Fitting a minibinder to a Bacillota recombinase

The surface that the binder covers is a mostly helical stretch near the C-terminus of a recombinase from Bacillota. It is largely charged at one end, while the rest mixes nonpolar side chains with polar ones.

The target, which may be one domain of the protein: MERITEKDSSGRWSIPSEQNEAAAARLAAFENAYERLIARQSEIAAKMEALKAQGKQKTAQFRELFGEKLMNQNTLALWETYGVR

The starting design, an 87-residue minibinder: SSRLERLIEKIISNIFSQIRDIIEDELSSKQIKKLANNAFELIEFIEEILKDDDDDDEPFDEKFEERIEKIISEAKSELKEILRKLQ

Backbone model:
């Protein structure tokens, strides 16, 4: 993925005017991916609660959801570590 | 259970990617501790799956279990050394 943003001599980030549409598309793609991840975490929480209510915490399905939840938490933590928010 | 095995493989890949980031990037002590603790959480999940019997899950292949146990042992050693160097 090639960089669109440029840093000037004062340390400010900017977008070359000829790249405005590409920058907006890339930002939208990142924002959409973030929103999908947050929505998935909510969906996983709801599915895990439903399985708990049925007494199914010790099933492969529950463990798969929990593992996915942990991986997604790690993805979010990685983005936060590098300042992507 | 083949889904669970694929999940374990993906988690292992994430653990080593995080170790690589800690080694190659110039991260603060706080950032390193956070990533290392996250990696330990993933390892603990794998350890629990390998030790615990599920109501509806098939036993893992013995060679798969042995390979995973060796891999996570190596990852734990790397993470402990990383944290030791911060002190």
């Amino acid at each position: 993925m090639e960089r669109i943003t440029e840093k000037d001599s004062s340390g400010r980030w900017s977008i070359p005017s000829e790249q405005n549409e590409a920058a907006a598309a890339r930002l939208a793609a990142f924002e959409n991916a973030y929103e999908r991840l947050i929505a998935r975490q909510s969906e996983i929480a709801a599915k895990m609660e439903a399985l708990k209510a049925q007494g199914k915490q010790k099933t492969a399905q529950f463990r798969e959801l929990f593992g996915e939840k942990l991986m997604n938490q790690n993805t979010l933590a990685l983005w936060e570590t590098y300042g992507v928010r | 259970s083949s889904r669970l095995e694929r999940l374990i493989e993906k988690i292992i890949s994430n653990i080593f990617s995080q170790i690589r980031d800690i080694i190659e990037d110039e991260l603060s002590s706080k950032q390193i501790k956070k990533l290392a603790n996250n990696a330990f959480e993933l390892i603990e999940f794998i350890e629990e799956i390998l030790k615990d019997d599920d109501d509806d899950d098939e036993p893992f292949d013995e060679k798969f279990e042995e390979r995973i146990e060796k891999i996570i042992s190596e990852a734990k050693s790397e993470l402990k050394e990383i944290l030791r160097k911060l002190q």

All structures and binding outcomes here come from a model's predictions, and none has been measured experimentally.

The binder's first two helices lie along the target's G67, L70, M71, N74 and L78. The loop between them reaches the target's Y82, and an acidic loop after helix 2 meets its K58 and R63. Each variant mutates the best binder so far, called the template, and is compared with it.

L42M+D56S is predicted to be tolerated, with no net change. M42 rests on the target's L70 and N74, as the leucine does. S56 gives up the aspartate's hydrogen bond to the backbone of target A60, and binder D52 loses its salt bridge to target R63, while binder E41 gains a hydrogen bond to target Q73. Gains and losses may cancel, and the template stays.

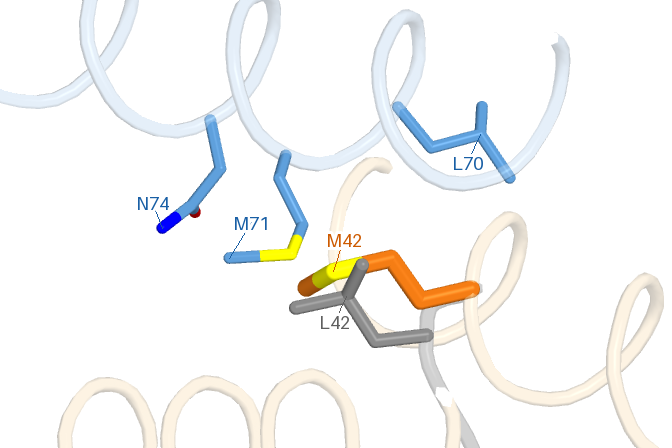
L42M beside target L70, M71 and N74, with the old side chain gray, the new one orange and target residues blue. Each close-up shows one of several predicted models, with close polar atoms joined by dashes; the text goes by what most predictions agree on, which may be fewer bonds.

Q31L+L35F is predicted to be severely damaging. The model cannot place this variant with confidence, so there are no new contacts to read. Leucine cannot make Q31's hydrogen bond to the backbone of target T81, and phenylalanine may be too bulky where L35 meets target L78. Either could be responsible.

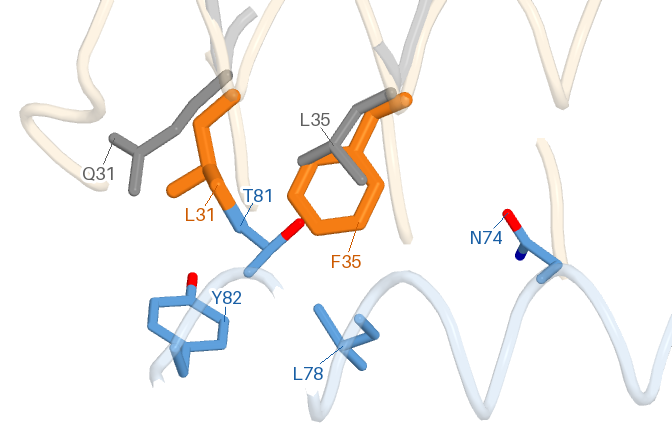
Q31L and L35F with target N74, L78, T81 and Y82.

The calculation strongly disfavors Q18A+D52L, which also yields no reliable complex. In the template, Q18 hydrogen bonds to target N74 and D52 pairs with the positive charge of target R63. Neither nonpolar replacement can do those jobs, though the pair does not reveal which loss matters more.

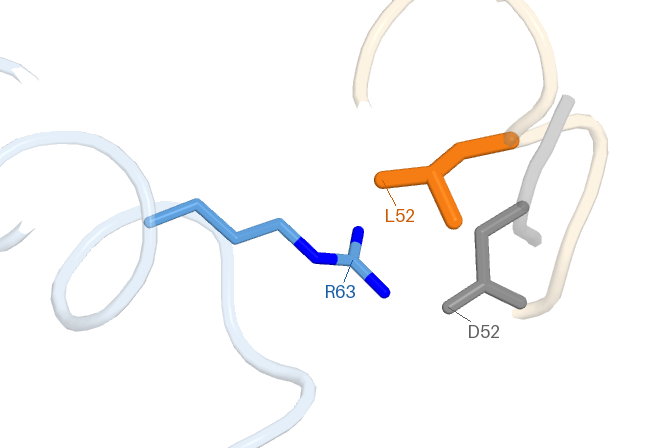
D52L beside target R63.

L27F+Q31H is predicted to stabilize the complex. Where L27 reaches only the target's Y82, the larger F27 covers T81 as well. H31 stays against target T81 without the glutamine's hydrogen bond, so that bond appears dispensable here. Binder N14 also gains a hydrogen bond to target N74, and binder R3 a salt bridge to target E64. Broader aromatic packing may be the benefit, and both mutations enter the template.

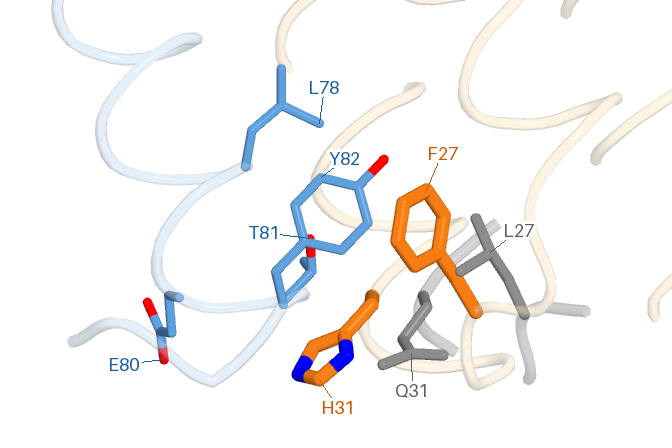
L27F and Q31H with target L78, E80, T81 and Y82.

F45H on its own is predicted to destabilize the complex greatly, leaving no dependable pose. F45 lies over the target's R63, F66, G67 and L70, where glycine's lack of a side chain leaves room for a ring. Histidine is smaller and more polar, and in this template it may cover that patch too poorly.

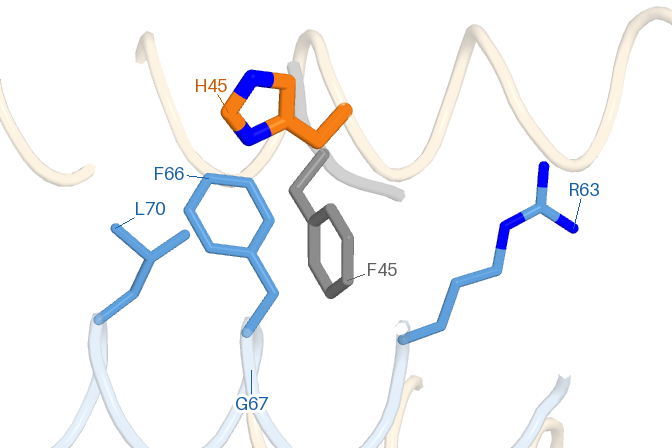
F45H, with the variant laid onto the template's pose, near target R63, F66, G67 and L70.

R3L+K10Q+D56S is heavily disfavored by the calculation. L3 cannot form the arginine's salt bridge with target E64 and only grazes it, while Q10 keeps the lysine's contact with target M71. S56 trades the bond to the backbone of target A60 for one to target R63, and binder N14 loses its contacts. Since D56S appeared earlier in a tolerated pair, the lost salt bridge is a plausible suspect.

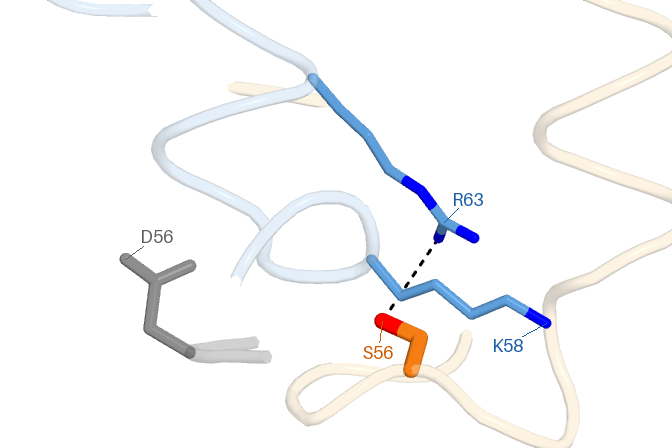
D56S near target K58 and R63, with the old binder laid onto the new pose.

For L4V+E41H, the prediction is damaging. The shorter V4 keeps the target's A60 but no longer reaches R63, and H41 hardly meets target L70, against which the glutamate rests. Both positions seem to need their reach.

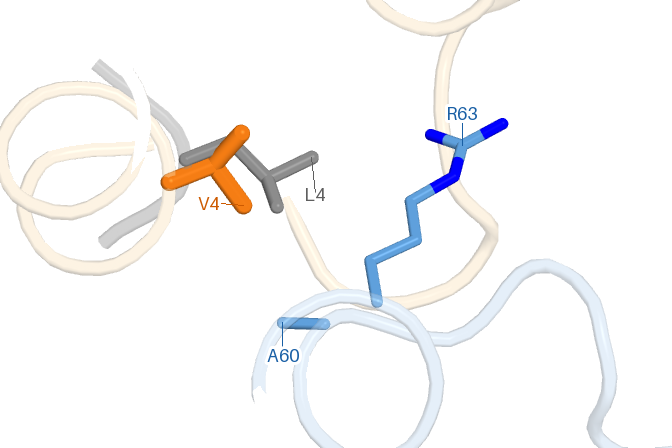
L4V with target A60 and R63.

L42M, now alone, is predicted to be advantageous. In this template L42 touches only the target's L70, whereas the longer, flexible methionine extends to N74 too. Binder E41 again gains its hydrogen bond to target Q73. The earlier neutral result may reflect a cost from D56S or the different template. M42 is carried forward.

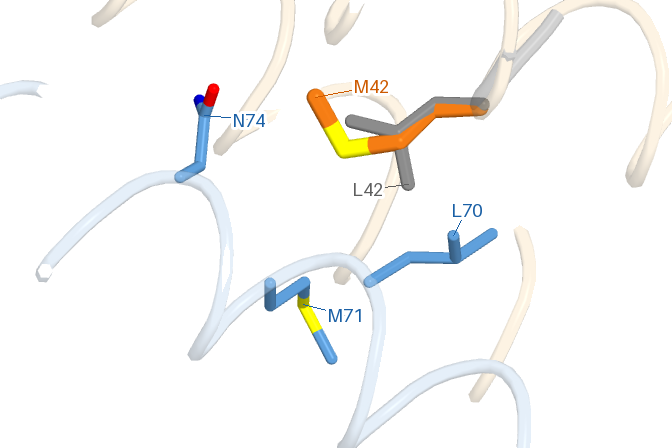
L42M with target L70, M71 and N74.

The calculation disfavors L7T. Leucine lies against the target's R63 and E64, whose side chains offer nonpolar stems beneath their charged tips. The short, polar threonine only brushes target E64 and G67, and new contacts from binder L4 and I11 apparently do not compensate.

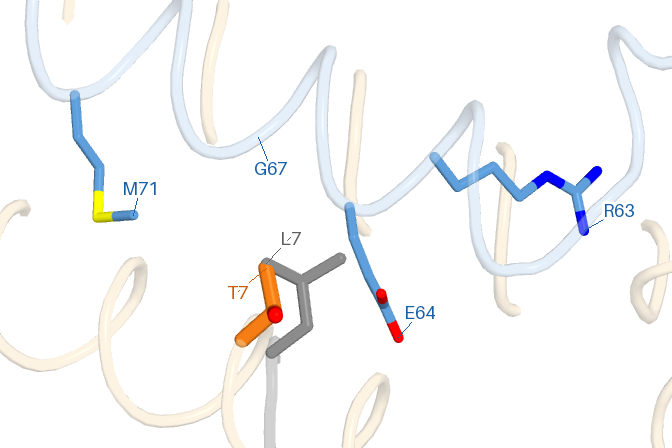
L7T with target R63, E64, G67 and M71.

Q18T+E26N+S77K is favored by the calculation. T18 preserves the hydrogen bond to target N74 with a shorter side chain, and binder M42 now touches target M71 as well. Binder positions 26 and 77 have no lasting contact with the target before or after, so the contacts explain little of the gain. All three mutations join the template.

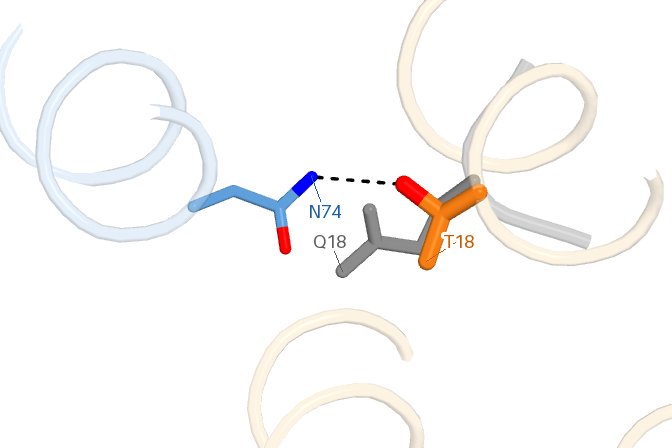
Q18T beside target N74.

L35Q+D52Y is predicted to destabilize the complex. L35 fits against the target's A77, L78 and T81, but the polar glutamine retains only A77. Y52 loses the aspartate's salt bridges to target K58 and R63, bonding to R63 through its own backbone instead. Nonpolar packing and charge pairing are lost together, and either could account for the result.

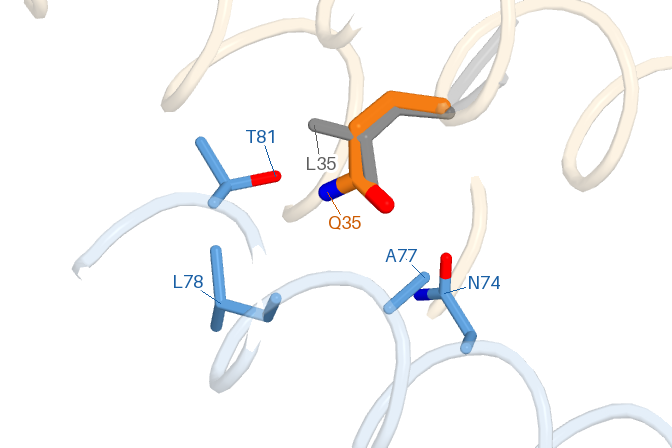
L35Q with target N74, A77, L78 and T81.

With L7F+K34E+L35F, the predicted damage is severe, and no convincing pose emerges. K34E puts a negative charge where the lysine pairs with target E80, which should be repulsive. The phenylalanines add bulk where L7 meets target E64 and L35 meets target A77, L78 and T81. Both variants containing L35F fare very badly, although neither isolates it.

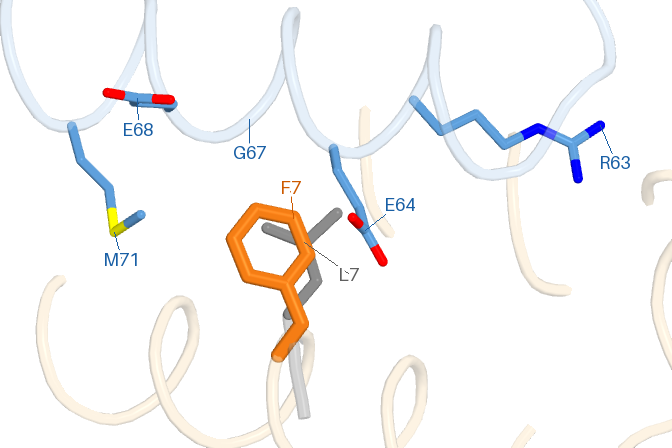
L7F with target R63, E64, G67, E68 and M71.

M42T is predicted to destabilize the complex sharply. Methionine spans the target's L70, M71 and N74, while threonine scarcely reaches L70. Together with the leucine results, this suggests that position 42 needs a long nonpolar side chain to fill the middle of the interface.

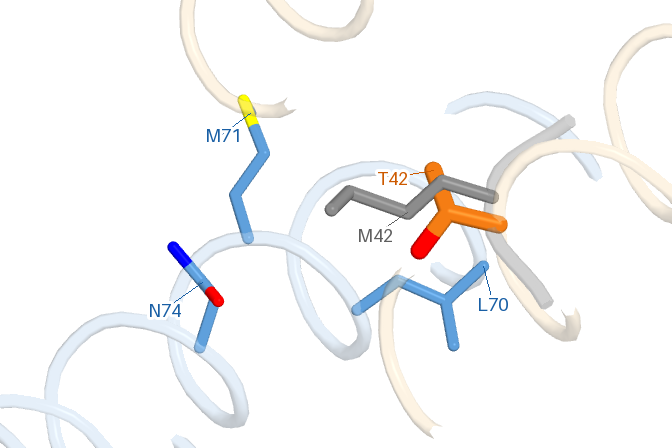
M42T with target L70, M71 and N74.

L7T+F45H is strongly disfavored, and the model finds no trustworthy placement. The mutations alter neighboring contacts, those of L7 with target E64 and of F45 with target R63, F66, G67 and L70. Each was damaging alone in an earlier template, and together they may strip too much nonpolar surface from one region.

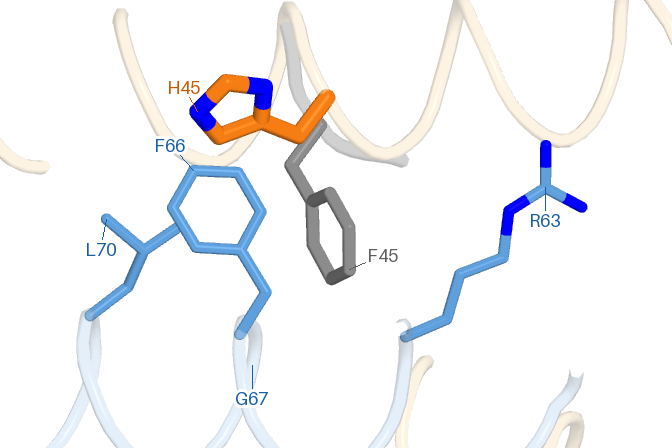
L7T+F45H laid onto the template's pose, showing F45H with target R63, F66, G67 and L70.

I11M+F45H is predicted to be tolerated, about level with the template, which is kept. This time H45 sits against the target's R63, F66 and L70 and hydrogen bonds to the backbone of R63, which phenylalanine's ring cannot do. It leaves target G67, but M11 reaches that residue while keeping the isoleucine's contact with target M71. Histidine can evidently fit here in some surroundings.

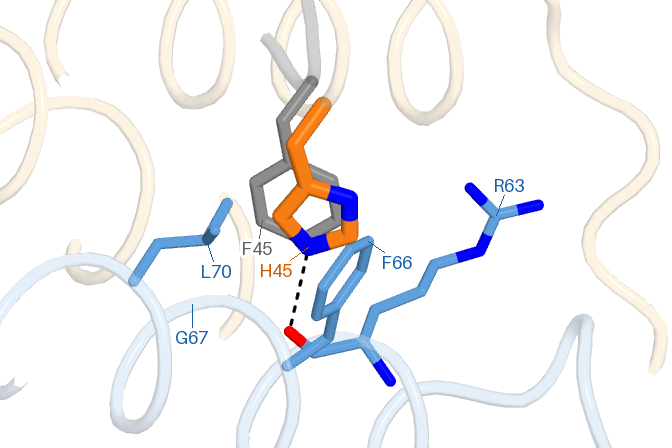
F45H with target R63, F66, G67 and L70.

D21L+F45H is predicted to be advantageous. D21 only skims the target's L78 and Y82, whereas L21 settles against L78, a better chemical match for a leucine than for a carboxylate. H45 repeats its packing and its bond to the backbone of target R63, and binder D52 loses its salt bridge to target K58. The new leucine may supply the gain, but it is never tested alone. Both mutations pass into the template.

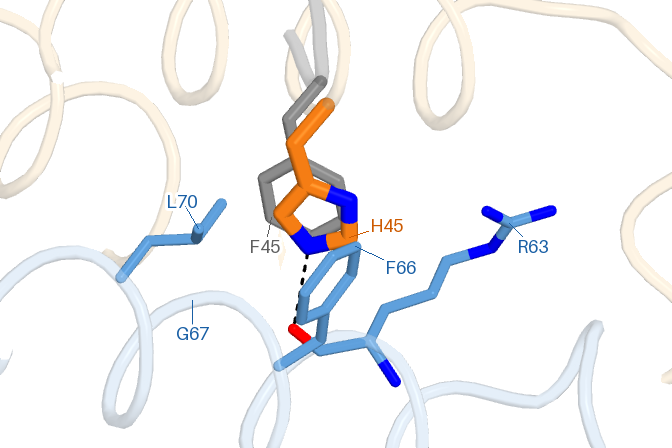
F45H, in the variant with D21L, beside target R63, F66, G67 and L70.

The calculation disfavors L7E+E41D+D56Y. E7 still touches target E64, but now sets like charges side by side. The shorter D41 loses the hydrogen bond to target Q73 and most of its contact with target L70. Y56 gives up the bond to the backbone of target A60 for glancing contacts, and binder D54 loses its salt bridge to target R63. Any of these could contribute.

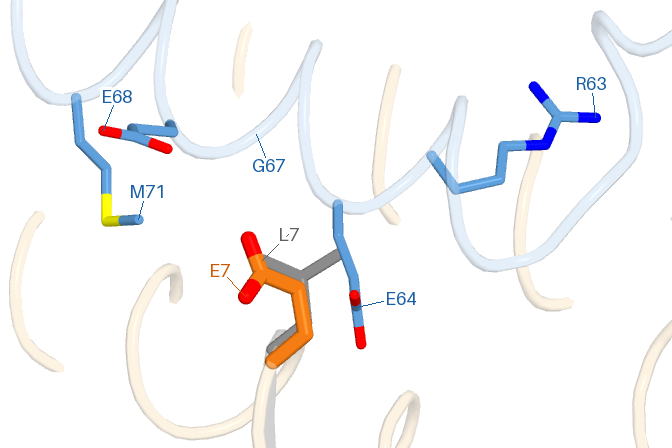
L7E with target R63, E64, G67, E68 and M71.

I11M+N14D is predicted to leave binding about unchanged. M11 again adds the target's G67 to its contact with M71. D14 stays against target M71 but loses the asparagine's hydrogen bond to target N74. The extra packing may offset the missing bond, and neither mutation is kept.

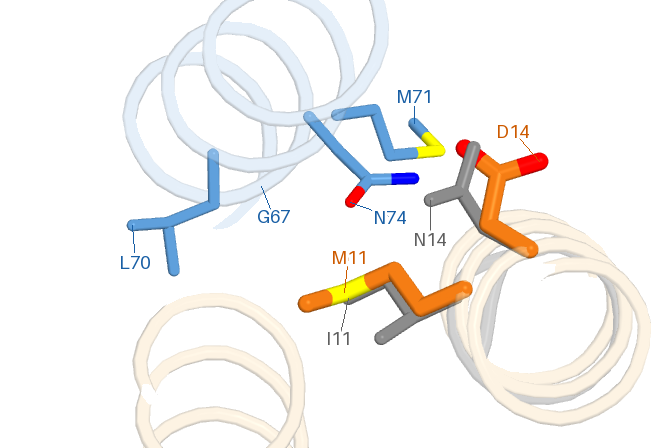
I11M and N14D with target G67, L70, M71 and N74.

The best design overall is therefore the D21L+F45H variant, which differs from the start by Q18T+D21L+E26N+L27F+Q31H+L42M+F45H+S77K. The calculation favors it over the starting design by a wide margin and models its interface with confidence.

Its sequence: SSRLERLIEKIISNIFSTIRLIIEDNFSSKHIKKLANNAFEMIEHIEEILKDDDDDDEPFDEKFEERIEKIISEAKKELKEILRKLQ

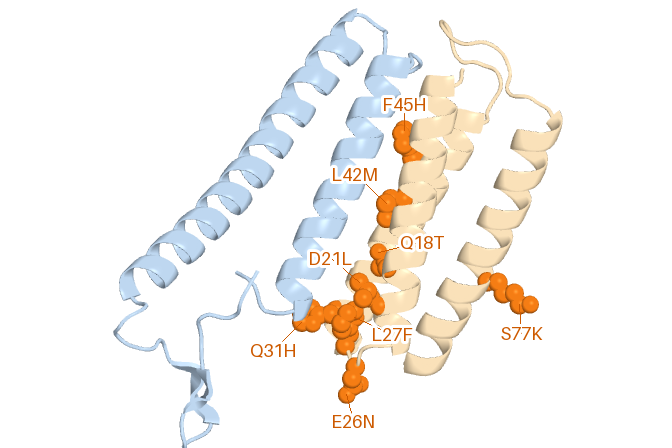
The final complex, with the target pale blue, the binder pale orange and side chains that differ from the start as orange spheres.

Against this target, the predictions favor nonpolar side chains with enough reach along the helix. The clearest evidence is for methionine at binder position 42, across target L70, M71 and N74, and for leucine at position 7, against target E64. Threonine is disfavored at both. With support only from combined mutations, the predictions also favor leucines at binder positions 21 and 35 against target L78, leucine at 4 by target A60 and R63, and phenylalanine at 27 over target T81 and Y82. Binder position 45 takes a ring over target F66 and L70, with phenylalanine accepted across templates and histidine only in certain combinations.

Around this packing, the favored designs match the target's charges: binder R3 with target E64, K34 with target E80, and D54 with target R63. They also keep hydrogen bonds from binder position 18 to target N74, from E41 to target Q73, and from D56 to the backbone of target A60. The predictions argue against shortening the packing residues and, less directly, against removing or reversing paired charges and placing phenylalanine or glutamine at binder position 35.